The target is a helix-turn-helix protein from Microbacteriaceae.

Target sequence: MSLFPSENPAIYAEEAAMVDAGEVIASALEASGLSKSELAAKLNVSKSEITARLEGERNITVRKLAATLHAMGFSLGLNATEPMPDPHRQAYMSWTS

Starting binder sequence: GLNPFIAMLRILAELSSDPEQKESLQRIIEEAERRDDPDDSLVEALKRFLTEFRSTMTKEERRSVKLLIRLMEIQVRQNRRAAQ

All structures and binding outcomes described here are computed predictions, and none comes from an experiment.

## Step 1: K59→A, L67→I, L71→K

In the starting binder, the first baseline, K59 hydrogen-bonds to target S27, L67 contacts target Y12, E15 and A16, and L71 lies against target I11, Y12, E15 and Y92. Substituting all three is expected to reduce affinity sharply. No reliable binding arrangement emerges. A charge among the largely nonpolar neighbours of position 71 is a plausible cause, though untested alone.

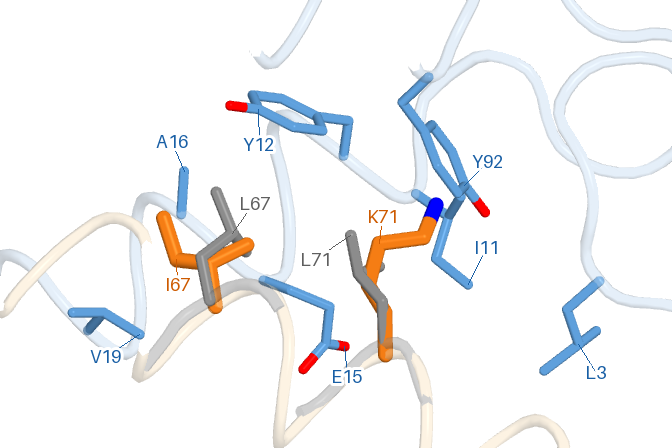
L71→K and L67→I are overlaid on the earlier pose near target I11, Y12, A16 and Y92, with old side chains gray, new ones orange and target residues blue. Dashes in these pictures mark polar contacts in a single prediction; the description keeps to bonds found in a majority of the models.

## Step 2: N3→L

Binder N3, in helix 1, rests on target W95. With leucine there, computed binding is essentially unchanged, and the baseline stays. Leucine touches the same tryptophan, so added hydrophobicity seems to offer little here.

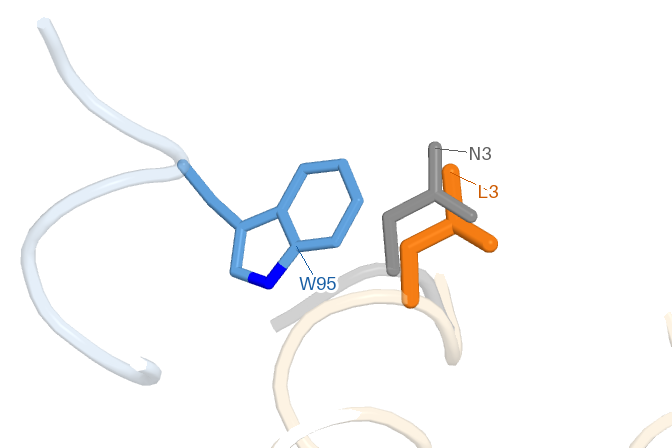
N3→L is shown beside target W95.

## Step 3: G1→A

The binder's N-terminal glycine has no consistent target contact. The predicted effect of alanine is neutral, and it is not kept. It reaches target F4, but a small contact from a chain end probably contributes little.

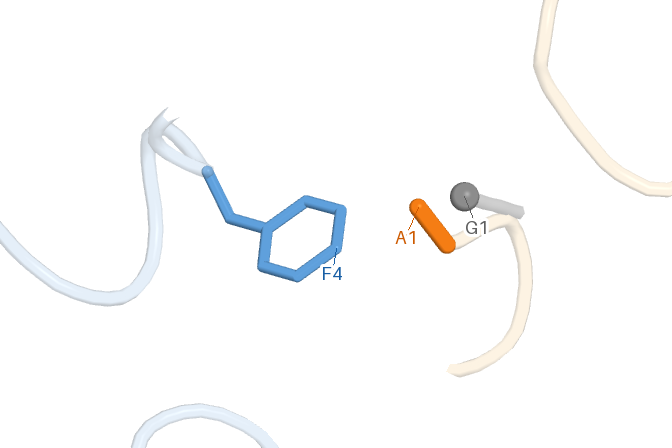
G1→A is shown with target F4.

## Step 4: R70→F, L71→E

Binder R70, next to L71 in helix 4, forms a salt bridge with target E15, touches M18 and V19, and hydrogen-bonds to the G56 backbone. When both positions change, the modelled interface deteriorates.

The binder shifts, and helix 1 leaves target W95. F70 contacts target I11 and E15, while E71 turns to target F4, S6 and R89. These new contacts apparently cannot replace arginine's polar bonds and leucine's packing.

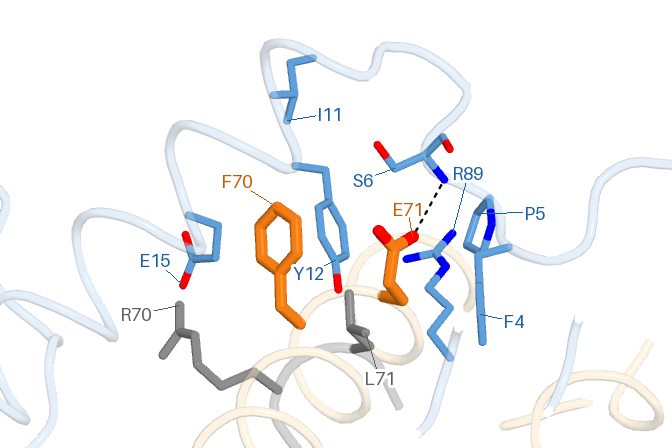
R70→F and L71→E appear with target F4, S6, I11, E15 and R89.

## Step 5: N3→M, R63→N

Binder N3 touches target W95, while R63 lies against target V19 and forms a salt bridge with D20. The double variant is predicted to bind more weakly. M3 keeps the tryptophan contact, and N63 touches target V19 and E23 without a salt bridge. Losing the positive charge beside this acidic surface is the likelier cause.

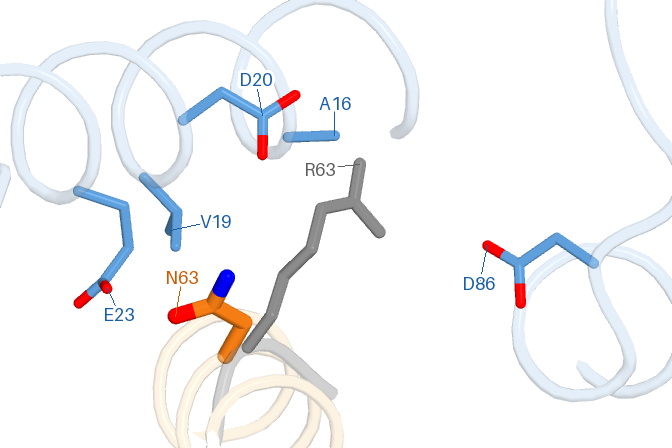
R63→N is shown near target V19, D20 and E23.

## Step 6: L71→V

Here binder L71, which contacts target I11, Y12, E15 and Y92, changes alone. Computed binding goes down steeply, and the complex can no longer be modelled with confidence. Valine is also nonpolar but is shorter and branches nearer the backbone, which suggests that this site depends on leucine's reach and shape.

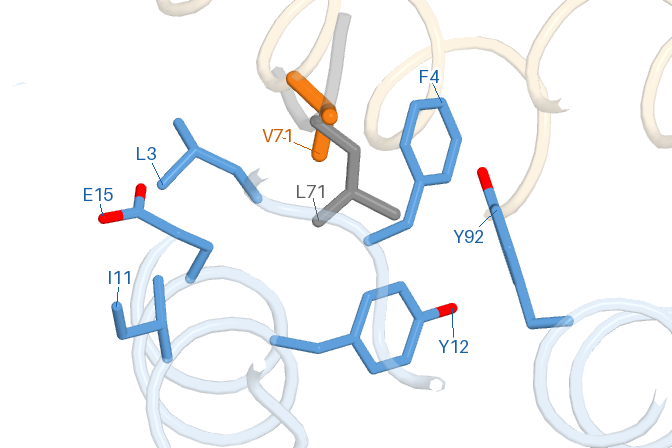
L71→V is shown with target I11, Y12, E15 and Y92.

## Step 7: I74→R

Binder I74, in helix 4, sits against target L3, I11 and E15. Arginine is expected to enhance affinity, and this variant becomes the baseline. R74 gives up the L3 contact, keeps the other two and forms salt bridges with target E14 and E15. It probably suits the site because its long stem can pack while its charged tip pairs with the glutamates.

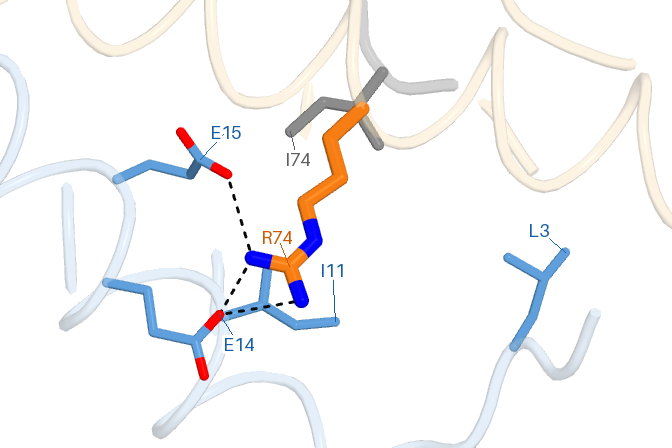
I74→R appears with target L3, I11, E14 and E15.

## Step 8: I11→V, L67→I

Binder I11 contacts target P87 and H88, and binder L67 contacts target Y12, E15 and A16. The modelled interface improves, and both substitutions are carried forward.

V11 keeps the same partners, while I67 exchanges target E15 for V19, although binder K66 loses a salt bridge with target E55. More nonpolar surroundings for position 67 may help, but neither substitution is tested alone. Isoleucine's success here makes it an unlikely sole cause of the loss in step 1.

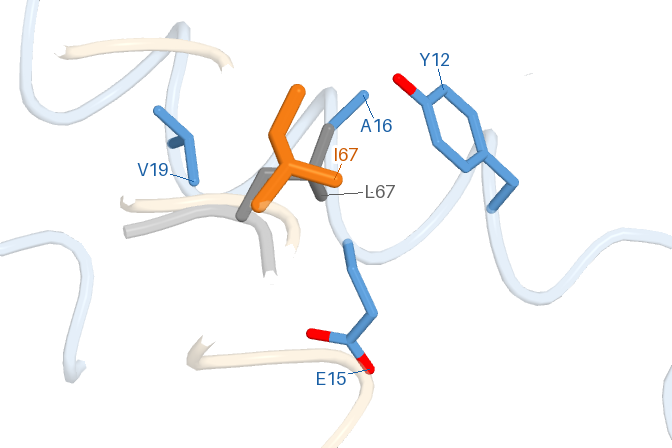
L67→I is shown among target Y12, E15, A16 and V19.

## Step 9: A82→L

Binder A82, near the C-terminus, makes no lasting contact with the target. Leucine leaves predicted affinity about where it was, so alanine stays. L82 touches target F4, perhaps too peripherally to matter.

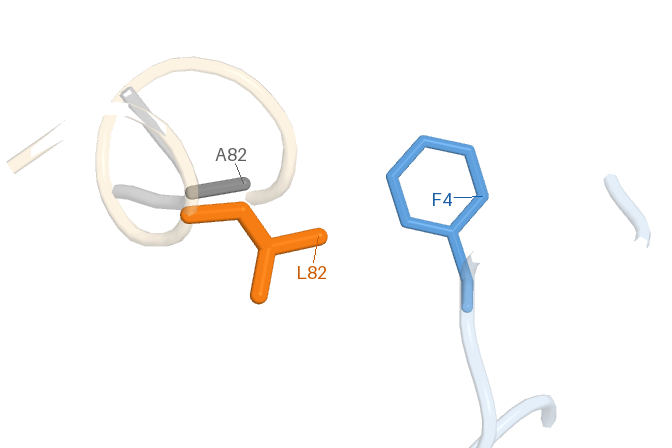
A82→L is shown beside target F4.

## Step 10: N3→G

This substitution removes the binder side chain resting on target W95. Computed binding holds level, and the baseline is retained. Glycine only grazes the tryptophan, while binder M8 gains contacts with target Y12 and H88 and a few others are lost. Together with step 2, this suggests that the side chain at position 3 matters little.

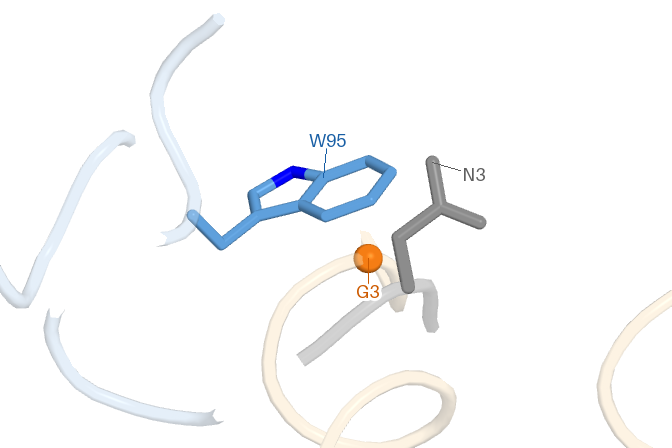
N3→G appears with target W95.

## Step 11: E31→A, D37→E, N79→L

None of these binder residues, in helix 2, a loop and helix 4 respectively, contacts the target consistently. The predicted effect is positive, and all three substitutions enter the baseline.

A31 and E37 still lack steady contacts, whereas L79 lies against target F4. Binder P4 also gains target S6, and binder F5 gains target P5 and S6. Better packing around the target's N-terminal loop is a reasonable explanation, though the other two substitutions could act through the binder's fold.

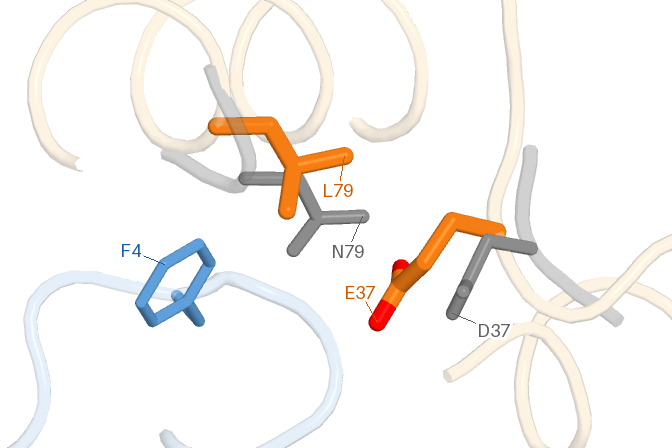
N79→L and D37→E are shown with target F4.

## Step 12: N3→T, L12→V, L71→M

Binder N3 touches target W95, binder L12 touches target H88, and L71 now contacts target P5 as well as I11, Y12, E15 and Y92. The variant is predicted to bind much more weakly.

T3 and V12 keep their partners, but M71 and binder F5 both lose target P5, and binder P4 loses target S6 and T96. These shifts only partly explain so large a drop. A need for leucine's shape at position 71 would fit the earlier steps, but the shorter V12 may also contribute.

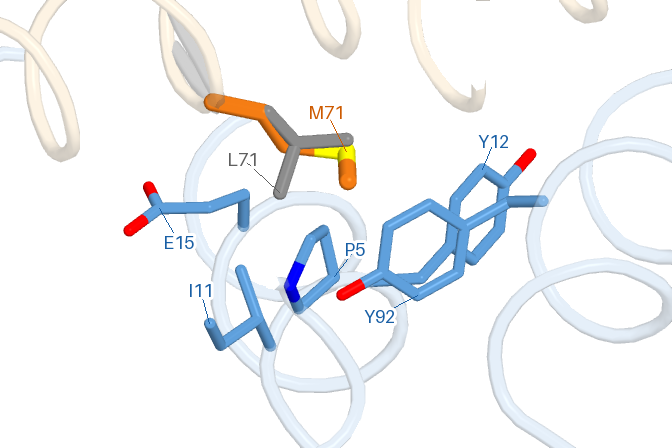
L71→M is shown among target P5, I11, Y12, E15 and Y92.

## Step 13: R63→K, R74→A

In the baseline, binder R63 forms salt bridges with target D20 and D86. R74 pairs with target E14 and E15 and touches P5 and I11. Replacing both is expected to reduce affinity greatly. K63 retains only D20, and A74 only P5. The loss probably reflects removing or weakening charge pairing at both acidic sites together.

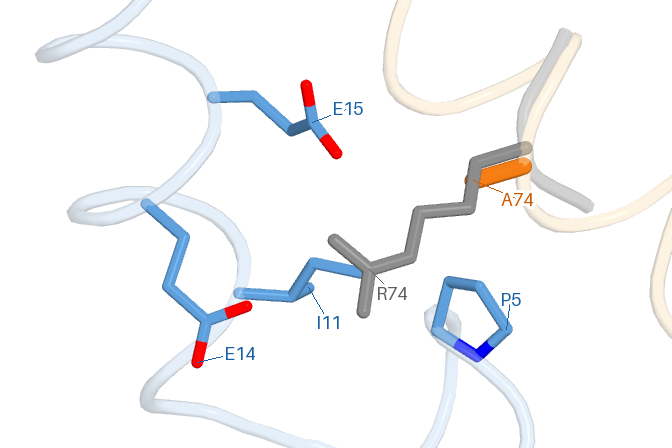
R74→A appears with target P5, I11, E14 and E15.

## Step 14: L15→Y, S64→N

Binder L15 rests on target P87, and binder S64 lies against and hydrogen-bonds to target H88. With these substitutions, computed binding goes down. Both new residues keep those interactions, so local contacts do not explain the result. The larger side chains may nudge the binder, since its P4 and F5 lose contacts with the target's N-terminal loop.

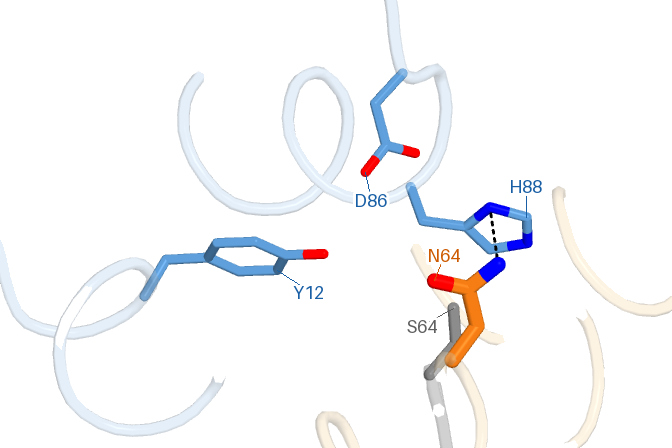
S64→N is shown near target Y12, D86 and H88.

## Step 15: V11→Y, K66→M, R70→S

Binder V11 contacts target P87 and H88, K66 contacts target V19, and R70 engages target E15, M18, V19 and G56. The modelled interface deteriorates severely.

Y11 adds target A91 and M66 adds target E23, but S70 reaches only E15, with a hydrogen bond in place of the salt bridge. Binder R77 also approaches the like-charged target R58. As in step 4, losing R70 is a likely contributor, although the bulky tyrosine may be disruptive too.

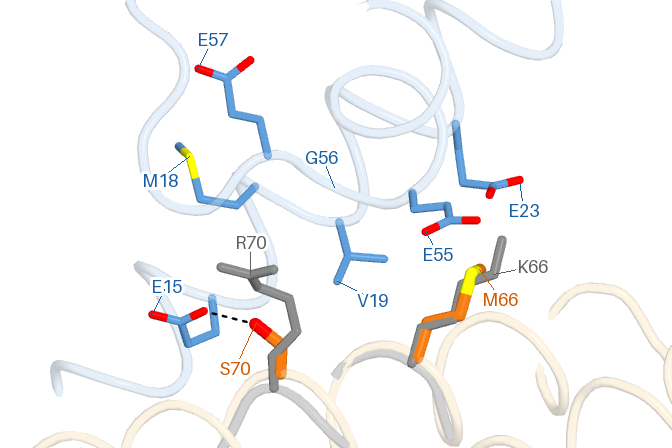
R70→S and K66→M appear with target E15, M18, V19, E23 and G56.

## Step 16: N3→D, R74→I, L79→P

Binder N3 touches target W95, R74 pairs with target E14 and E15, and L79 contacts target F4. The predicted effect is strongly negative. D3 stays on the tryptophan, but I74 cannot form salt bridges, and P79 scarcely reaches F4. Reversing step 7 probably accounts for part of the loss, and proline may also distort helix 4.

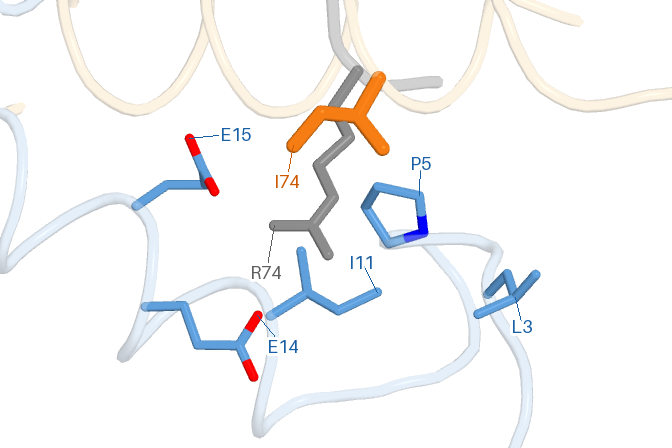
R74→I is shown with target P5, I11, E14 and E15.

## What the predictions favor

The best design is the baseline from step 11, carrying I11→V, E31→A, D37→E, L67→I, I74→R and N79→L. It is predicted to bind much more tightly than the starting binder, with a confidently modelled interface.

Final binder sequence: GLNPFIAMLRVLAELSSDPEQKESLQRIIEAAERRDEPDDSLVEALKRFLTEFRSTMTKEERRSVKILIRLMERQVRQLRRAAQ

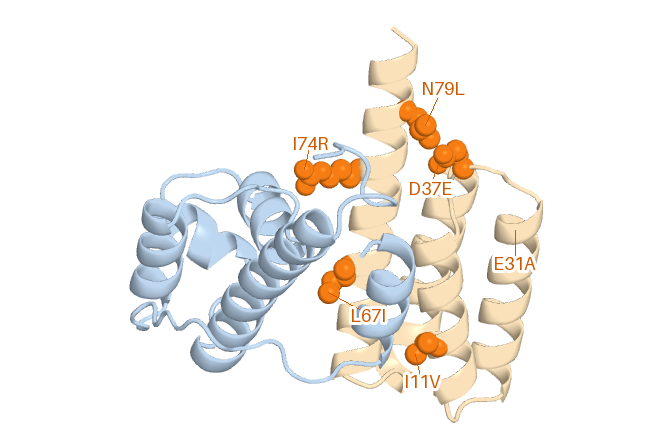
The final complex shows the target in pale blue and the binder in pale orange, with side chains that differ from the start as orange spheres.

The predictions favor a helix 4 that combines close nonpolar packing with arginines facing the target's acidic residues. Single substitutions give the clearest evidence for binder L71, against target I11, Y12 and Y92, and for R74, paired with target E14 and E15. Combined substitutions also support R63 at target D20 and D86, R70 at target E15 and G56, I67 at target Y12, A16 and V19, and L79 at target F4.

Helix 1 supplies nonpolar contacts, with binder V11, L12 and L15 on target P87 and H88, and binder P4 and M8 on target Y92. Binder S64 adds a small hydrogen-bonding side chain at target H88. Position 3 tolerates varied residues, and extra contact with target F4 from positions 1 or 82 brings no predicted gain.

The models argue against replacing L71, even conservatively, and against removing the three arginines. More tentatively, they disfavor bulkier residues beside target P87 and H88, and proline in helix 4.